The target is peroxisome assembly protein 22 from Kazachstania, with this sequence: MAPNSKQNGKLRLLGYGVAIAATIGTAAWLSWKSYVEENERKKVLESKQFRSRCIIVSKSIADIDDIEWATILHSPTVVVVVAPSVEFPDAASKVDSSDLYKVIHCETIAGVWACVKSLKKDELVVNSTDFTDGIPGDIARYAKHITDVQERDDITAVLAM

The starting design is a 64-residue minibinder: EIVFYYKKGINLEEYLEKKVKEEFPDKKLKSILIEKDDDGNLFLIATFEGEDPIIIYVFEVKEQ

Co-folded model of the target and the binder:
Amino acid sequence: MAPNSKQNGKLRLLGYGVAIAATIGTAAWLSWKSYVEENERKKVLESKQFRSRCIIVSKSIADIDDIEWATILHSPTVVVVVAPSVEFPDAASKVDSSDLYKVIHCETIAGVWACVKSLKKDELVVNSTDFTDGIPGDIARYAKHITDVQERDDITAVLAM
Amino acid sequence: EIVFYYKKGINLEEYLEKKVKEEFPDKKLKSILIEKDDDGNLFLIATFEGEDPIIIYVFEVKEQ
């Protein structure tokens, strides 16, 4: 098997390749890290009044027609995770095409939770009644706050901030 | 285990998108989202048509 060929399962593992200790490699790493850290500091300063959010768009939330998704997705600290078989109303909401990369479509419920766990946003917004088995018991380890809302008016208010 | 490397001075998003397409030629890539985990490690979430997203960790290319 060629080392660069596709291998199922290897891409699901968290891990580093070979640790790089070469001086040239270290200098390049430090330059990238400084750039990324500076951009992150600017994002935190711009969002002091807003927590980073992961919003799970399940059927009940997708069916609400007055959510201003274009405004929500313009925020640099928001990611939307779309539940399986749910149509995200990006065209009807006039979402900017440059913001659509923040919309993650999942084909399975397990994929939804895997995204939430990897993203680790400050707030998770979800309607647990849209999920037969509810919210996984360990999801609280991957979000500082879970906002579980069921009623239309509450959902609209949370998403409006 | 597959580890992606990048070189300083390129458009990282374009490069990683190309690398994902090369690694998964049988999948139809929709987008990538580049994020940083709690330990400061970079990863990407690759979104494909008709499949769950895949998470890939990313490391800086050594200049050698």

None of these binders has been made or tested, so every structure and outcome here is computed rather than measured.

## Position 56

Does I56→Q, in the binder's fourth strand, compromise binding? Yes, predicted binding is weaker than for the starting design, which remains our baseline, the best design so far.

I56 makes no lasting contact with the target, yet with glutamine there the binder cannot be placed reliably. No lost contact explains this, though a polar amide may sit poorly where a hydrophobic, strand-favoring residue used to be.

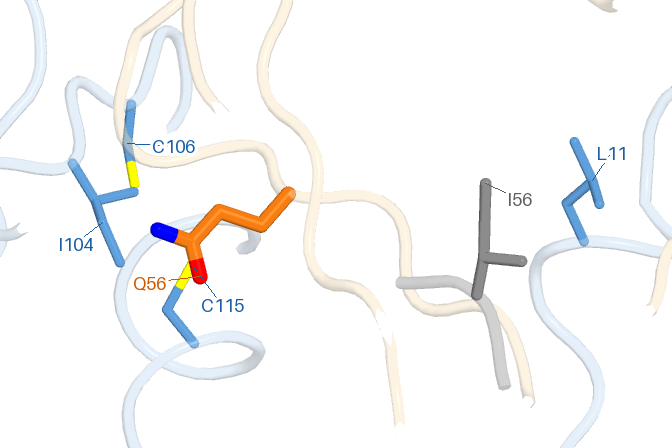
I56→Q is laid onto the earlier pose, with the old side chain in gray, the new one in orange, and target residues L11, I104, C106 and C115 in blue. Here and below, any dashes link polar atoms that lie close in one sampled model; a bond that most other predictions lack is treated as absent in the text.

## Positions 26 and 33

Should a mutant with D26→I in a loop and L33→S in the second strand bind worse than the baseline? Yes, it is expected to bind worse, and neither replacement is kept.

The binder's D26 has no regular partner on the target, whereas L33 rests against the target's V79 and Y101. The mutant finds no dependable binding position. Small, polar serine would plausibly cover that hydrophobic patch poorly, but we cannot separate the two replacements here.

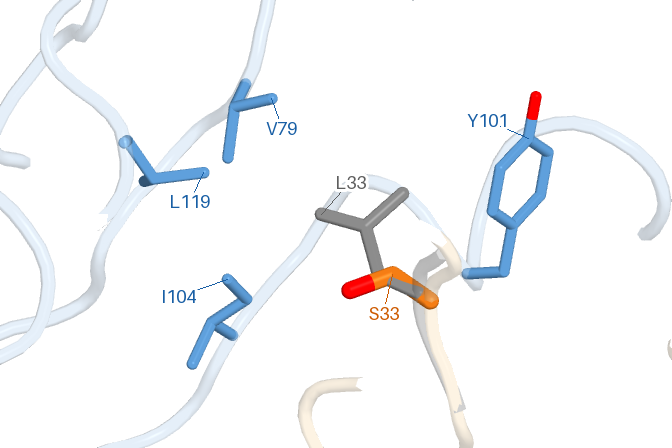
L33→S is laid onto the earlier pose beside target residues V79, Y101, I104 and L119.

## Position 13

Is binding impaired by E13→R, in the binder's helix? Not at all: it is predicted to improve, and this mutant becomes the baseline.

Glutamate has no stable contact, while arginine just grazes the target's Y101, and the binder shifts its position. So light a touch hardly explains the gain. Reversing the charge may help the helix settle against the target, although R13 shows no salt bridge to it.

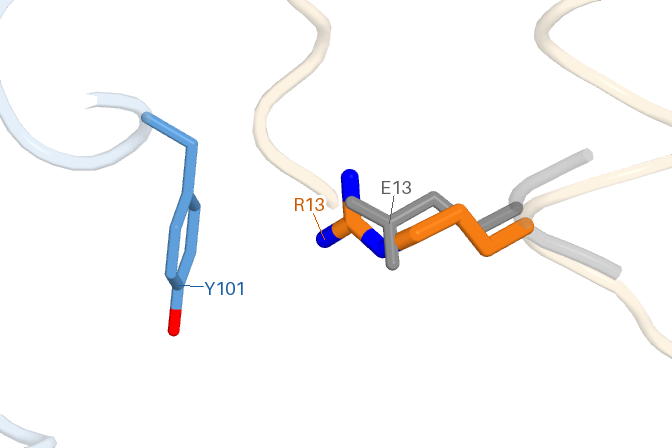
E13→R is shown with the target's Y101.

## Position 59

Does F59→R, in the fourth strand, give the binder better affinity than the baseline has? No, computed affinity is about equal, so F59 stays.

The binder moves, but neither side chain engages the target consistently. That may be why exchanging an aromatic ring for a positive charge matters so little.

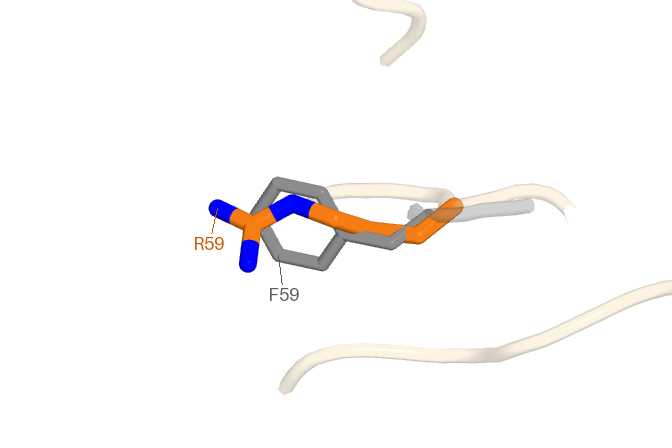
F59→R is shown with no target residue close enough to draw.

## Positions 27 and 51

Do the loop replacements K27→L and E51→Q together favor binding or disfavor it? Neither, the prediction suggests, and the baseline stands.

Binder position 27 has no steady partner as lysine or leucine. Position 51 brushes the target's H105 and E107 with or without its charge. The pose changes and the binder's P53 comes to rest on H105, without evident benefit.

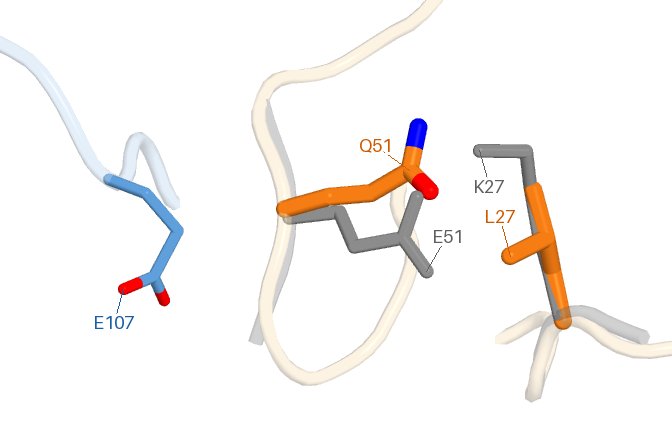
E51→Q and K27→L are shown with the target's E107, the old binder laid onto the new pose.

## Positions 43 and 45

Is F43→A with I45→L, both in the third strand, an upgrade over the baseline? No, it is a large downgrade in predicted binding, and both are dropped.

In the baseline, the binder's F43 lies against the target's S118, and I45 against the target's I104 and L119. The mutant has no convincing docked arrangement. Residues two apart on a strand point the same way, so these replacements alter one surface: alanine removes a broad ring, and leucine moves a branch point. Either or both could spoil the fit.

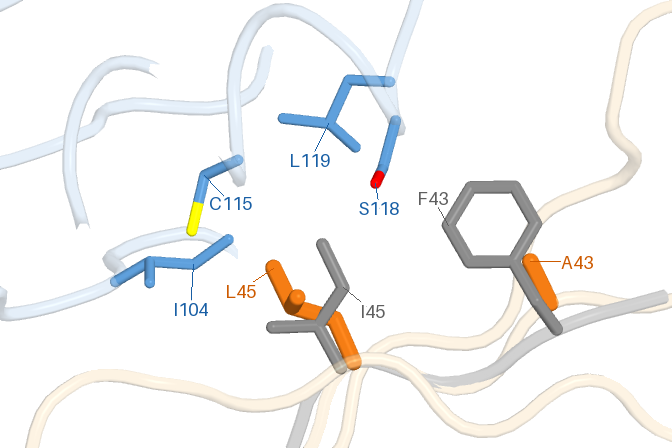
F43→A and I45→L are laid onto the earlier pose with target residues I104, C115, S118 and L119.

## Position 10

Tell me, does I10→V, in a binder loop, compromise binding? It doesn't; it strengthens modelled binding, and V10 joins the baseline.

Valine is isoleucine shortened by one carbon. Neither holds a contact with the target here, so the contacts leave this gain unexplained.

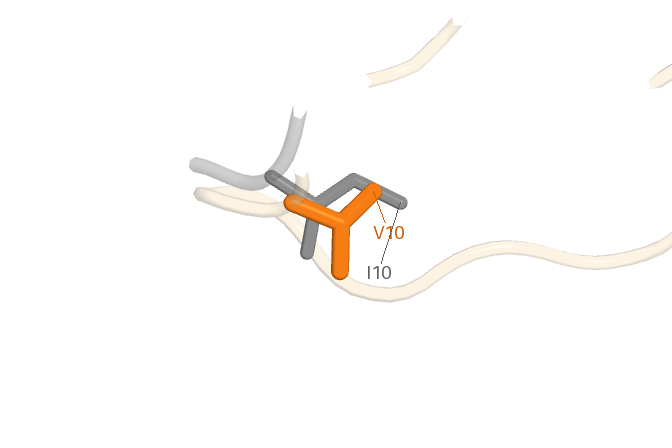
I10→V is shown with no target residue near enough to appear.

## Position 13 again

Should the helix mutant R13→Y bind worse than the baseline? Yes, it is predicted to, so arginine stays.

Tyrosine skims the target's Y101 just as arginine does, and the binder is repositioned. Placing one aromatic ring near another evidently does not guarantee good stacking. Since arginine fares better than both glutamate and tyrosine, its positive charge may be what helps, though the contacts do not establish that.

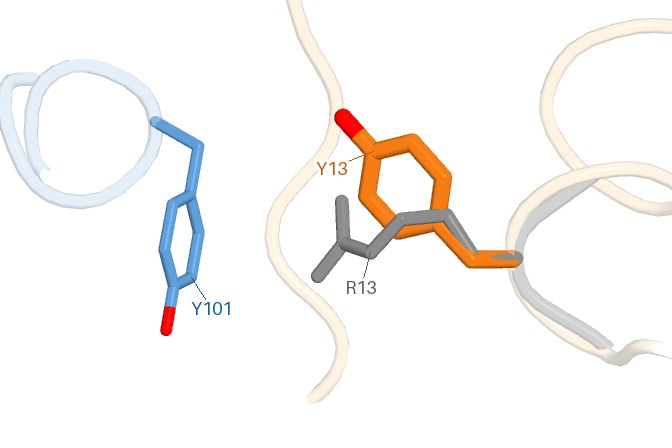
R13→Y is shown with the target's Y101, the old binder laid onto the new pose.

## Position 33 alone

Is binding impaired by L33→M, in the second strand? Yes, predicted binding is severely impaired, and the baseline keeps leucine.

The binder's L33 nestles against the target's V79 and Y101; with methionine, no trustworthy pose emerges. Methionine is hydrophobic too, but longer, unbranched and more flexible. Together with the earlier mutant containing serine, this suggests that the patch needs leucine's shape as well as its hydrophobicity.

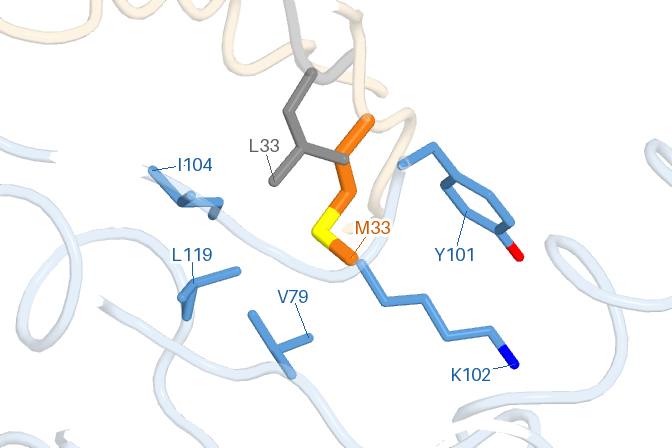
L33→M is shown among target residues V79, Y101, K102, I104 and L119.

## Position 43 alone

Does F43→N, in the third strand, give better affinity than the baseline has? No, computed affinity is far poorer, and F43 is retained.

Phenylalanine presses on the target's S118, while the asparagine mutant cannot be docked with any certainty. This time the position is tested by itself. A large nonpolar face seems to be needed, which would also fit the earlier mutant containing alanine.

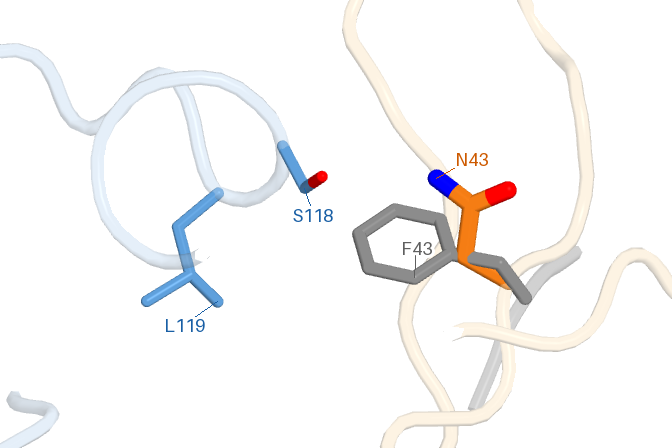
F43→N is laid onto the earlier pose beside the target's S118 and L119.

## Positions 47 and 51

Do T47→S in the third strand and E51→Q in the following loop favor binding or disfavor it? They are predicted to favor it, and both enter the baseline.

The binder's T47 lightly meets the target's V103, I104 and H105; serine, one methyl group smaller, reaches only the first two. Q51 keeps the faint contacts of E51 with the target's H105 and E107. Removing a negative charge near E107 might ease repulsion, but E51→Q brings no gain when paired with K27→L. Neither replacement is tested alone, so the credit belongs to the pair.

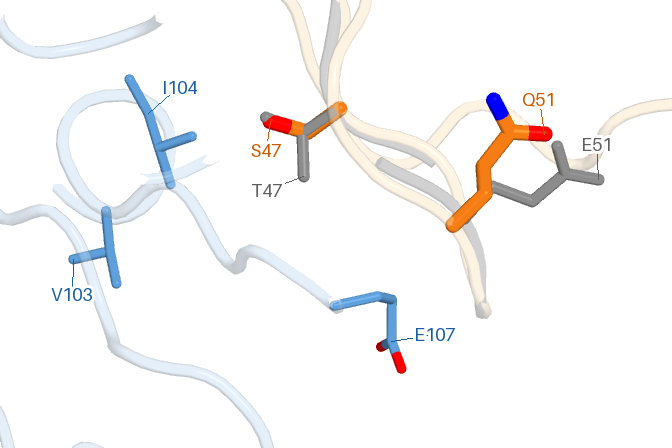
T47→S and E51→Q are shown with target residues V103, I104 and E107, the old binder laid onto the new pose.

## Position 36

Is K36→P, in the second strand, an upgrade over the baseline? Yes, it is an upgrade in modelled binding, and we carry it forward.

Lysine has no lasting contact, whereas proline sits against L45 and K48 on a target helix. As the pose adjusts, the binder's D38 regains a salt bridge to the target's K120 that the starting design also has, and the binder's F43 reaches the target's L119. Proline often disrupts strands, but here, close to a loop, it may stiffen the backbone usefully while offering the helix a compact nonpolar ring.

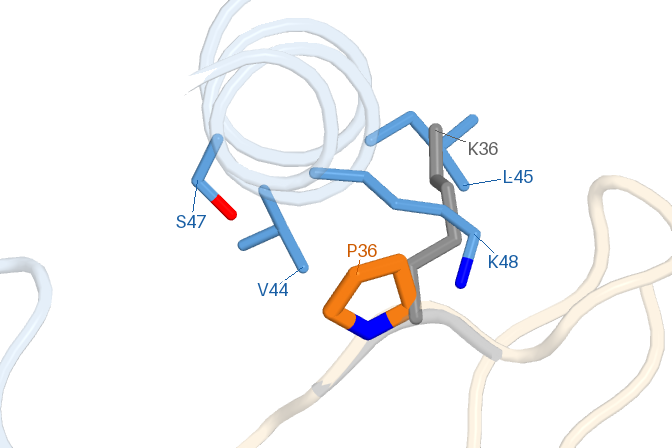
K36→P is shown with target residues V44, L45, S47 and K48, the old binder laid onto the new pose.

## Position 44

Does L44→A, in the third strand, compromise binding? Yes, predicted binding suffers greatly, and L44 stays.

Neither leucine nor alanine makes steady contact with the target, yet the binder moves and its F43 loses the target's L119. Lying between F43 and I45, L44 should point toward the opposite face of the sheet. It probably supports the binder's own core, and trimming it may unsettle the strand that presents those two neighbors.

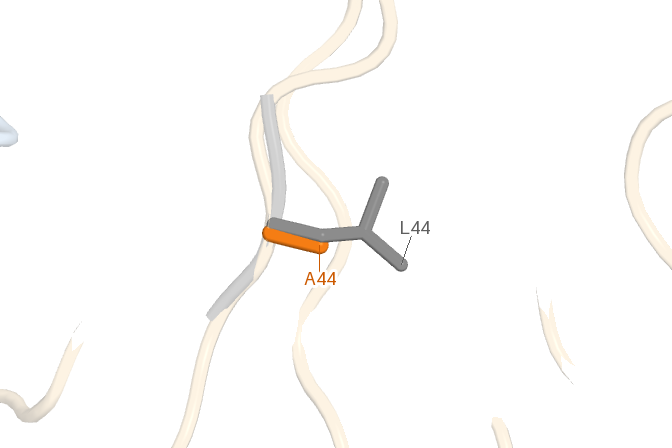
L44→A is shown with the old binder laid onto the new pose and no target residue within drawing range.

## Position 30

Should we expect K30→R, in the second strand, to bind worse than the baseline? No, it is predicted to bind about the same, and the baseline is unchanged.

Lysine only brushes the target's H105, while arginine lies firmly against it. In the shifted pose, the binder's P36 gains the target's V44, but its F43 parts from the target's L119. These gains and losses may simply cancel.

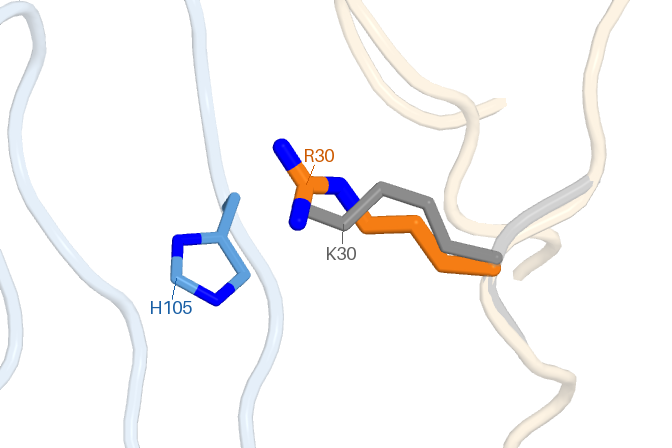
K30→R is shown with the target's H105, the old binder laid onto the new pose.

## Position 41

Is binding impaired by N41→E, in the third strand? No, modelled binding is preserved, but with no gain the replacement is left behind.

Asparagine's glancing contact with the target's L45 disappears, as does the contact between the binder's F43 and the target's L119. That second contact can apparently be lost cheaply, so it is unlikely to explain the whole cost of L44→A.

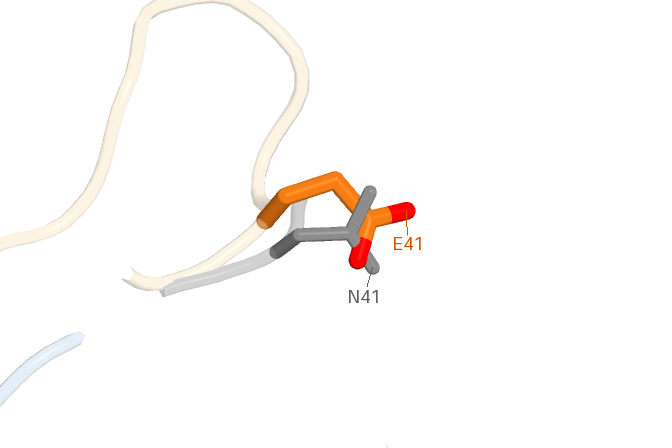
N41→E is shown with no target residue close enough to include.

## Position 1

Does E1→G, at the binder's N-terminus, give better affinity than the baseline has? No, predicted affinity is poorer, so E1 remains.

Neither residue holds on to the target. The pose shifts, and the binder's I45 even gains a contact with the target's C115, so the contacts do not account for the decline.

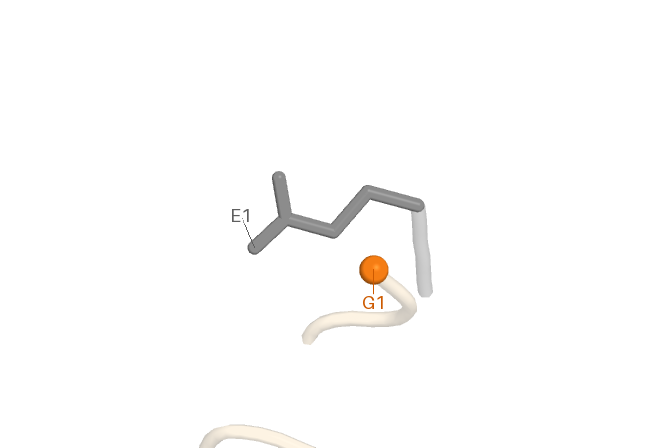
E1→G is shown with the old binder laid onto the new pose and no target residue near enough to draw.

## What this target wants

The best design carries I10→V, E13→R, K36→P, T47→S and E51→Q. It is predicted to bind far better than the starting design, and its interface is modelled with confidence.

Its sequence is: EIVFYYKKGVNLREYLEKKVKEEFPDKKLKSILIEPDDDGNLFLIASFEGQDPIIIYVFEVKEQ

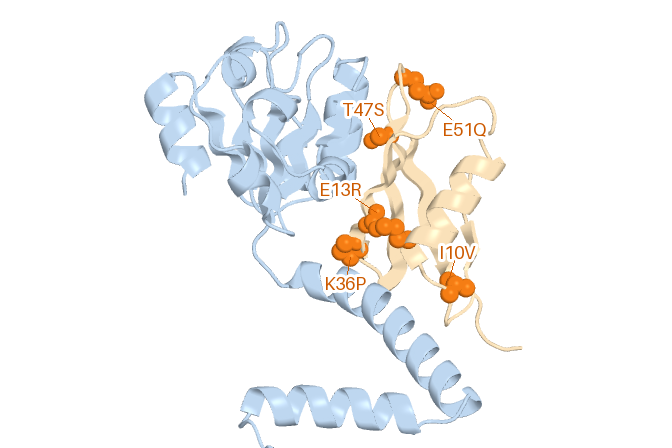
The whole final complex shows the target in pale blue, the binder in pale orange, and the side chains that differ from the start as orange spheres.

The predictions favor a closely fitted hydrophobic face on the binder's second and third strands. That means leucine at 33 against the target's V79 and Y101, and a large ring at 43 against its S118 and L119. Isoleucine at 45 covers the target's I104 and L119, though it is never varied alone. Proline at 36 extends the interface onto the target's L45 and K48, alongside the binder's I34 and L42, which both meet the target's V44.

Polar contacts surround this face in the final model. The binder's acidic E35 pairs with the target's K121, its D38 with K48 and K120, and its E60 with R41. The binder's Y6 also hydrogen bonds to the target's R41, and its D52 to the backbone of the target's E107 and T108. None of these binder positions is varied, so their individual worth is unknown.

The predictions also favor arginine at binder position 13, valine at 10, and serine at 47 together with glutamine at 51, although these touch the target lightly at most. They argue against small or polar residues at 43, against even a seemingly mild swap to methionine at 33, and against treating a position as free because it lacks a target contact: shrinking L44, making I56 polar and turning E1 into glycine all weaken predicted binding.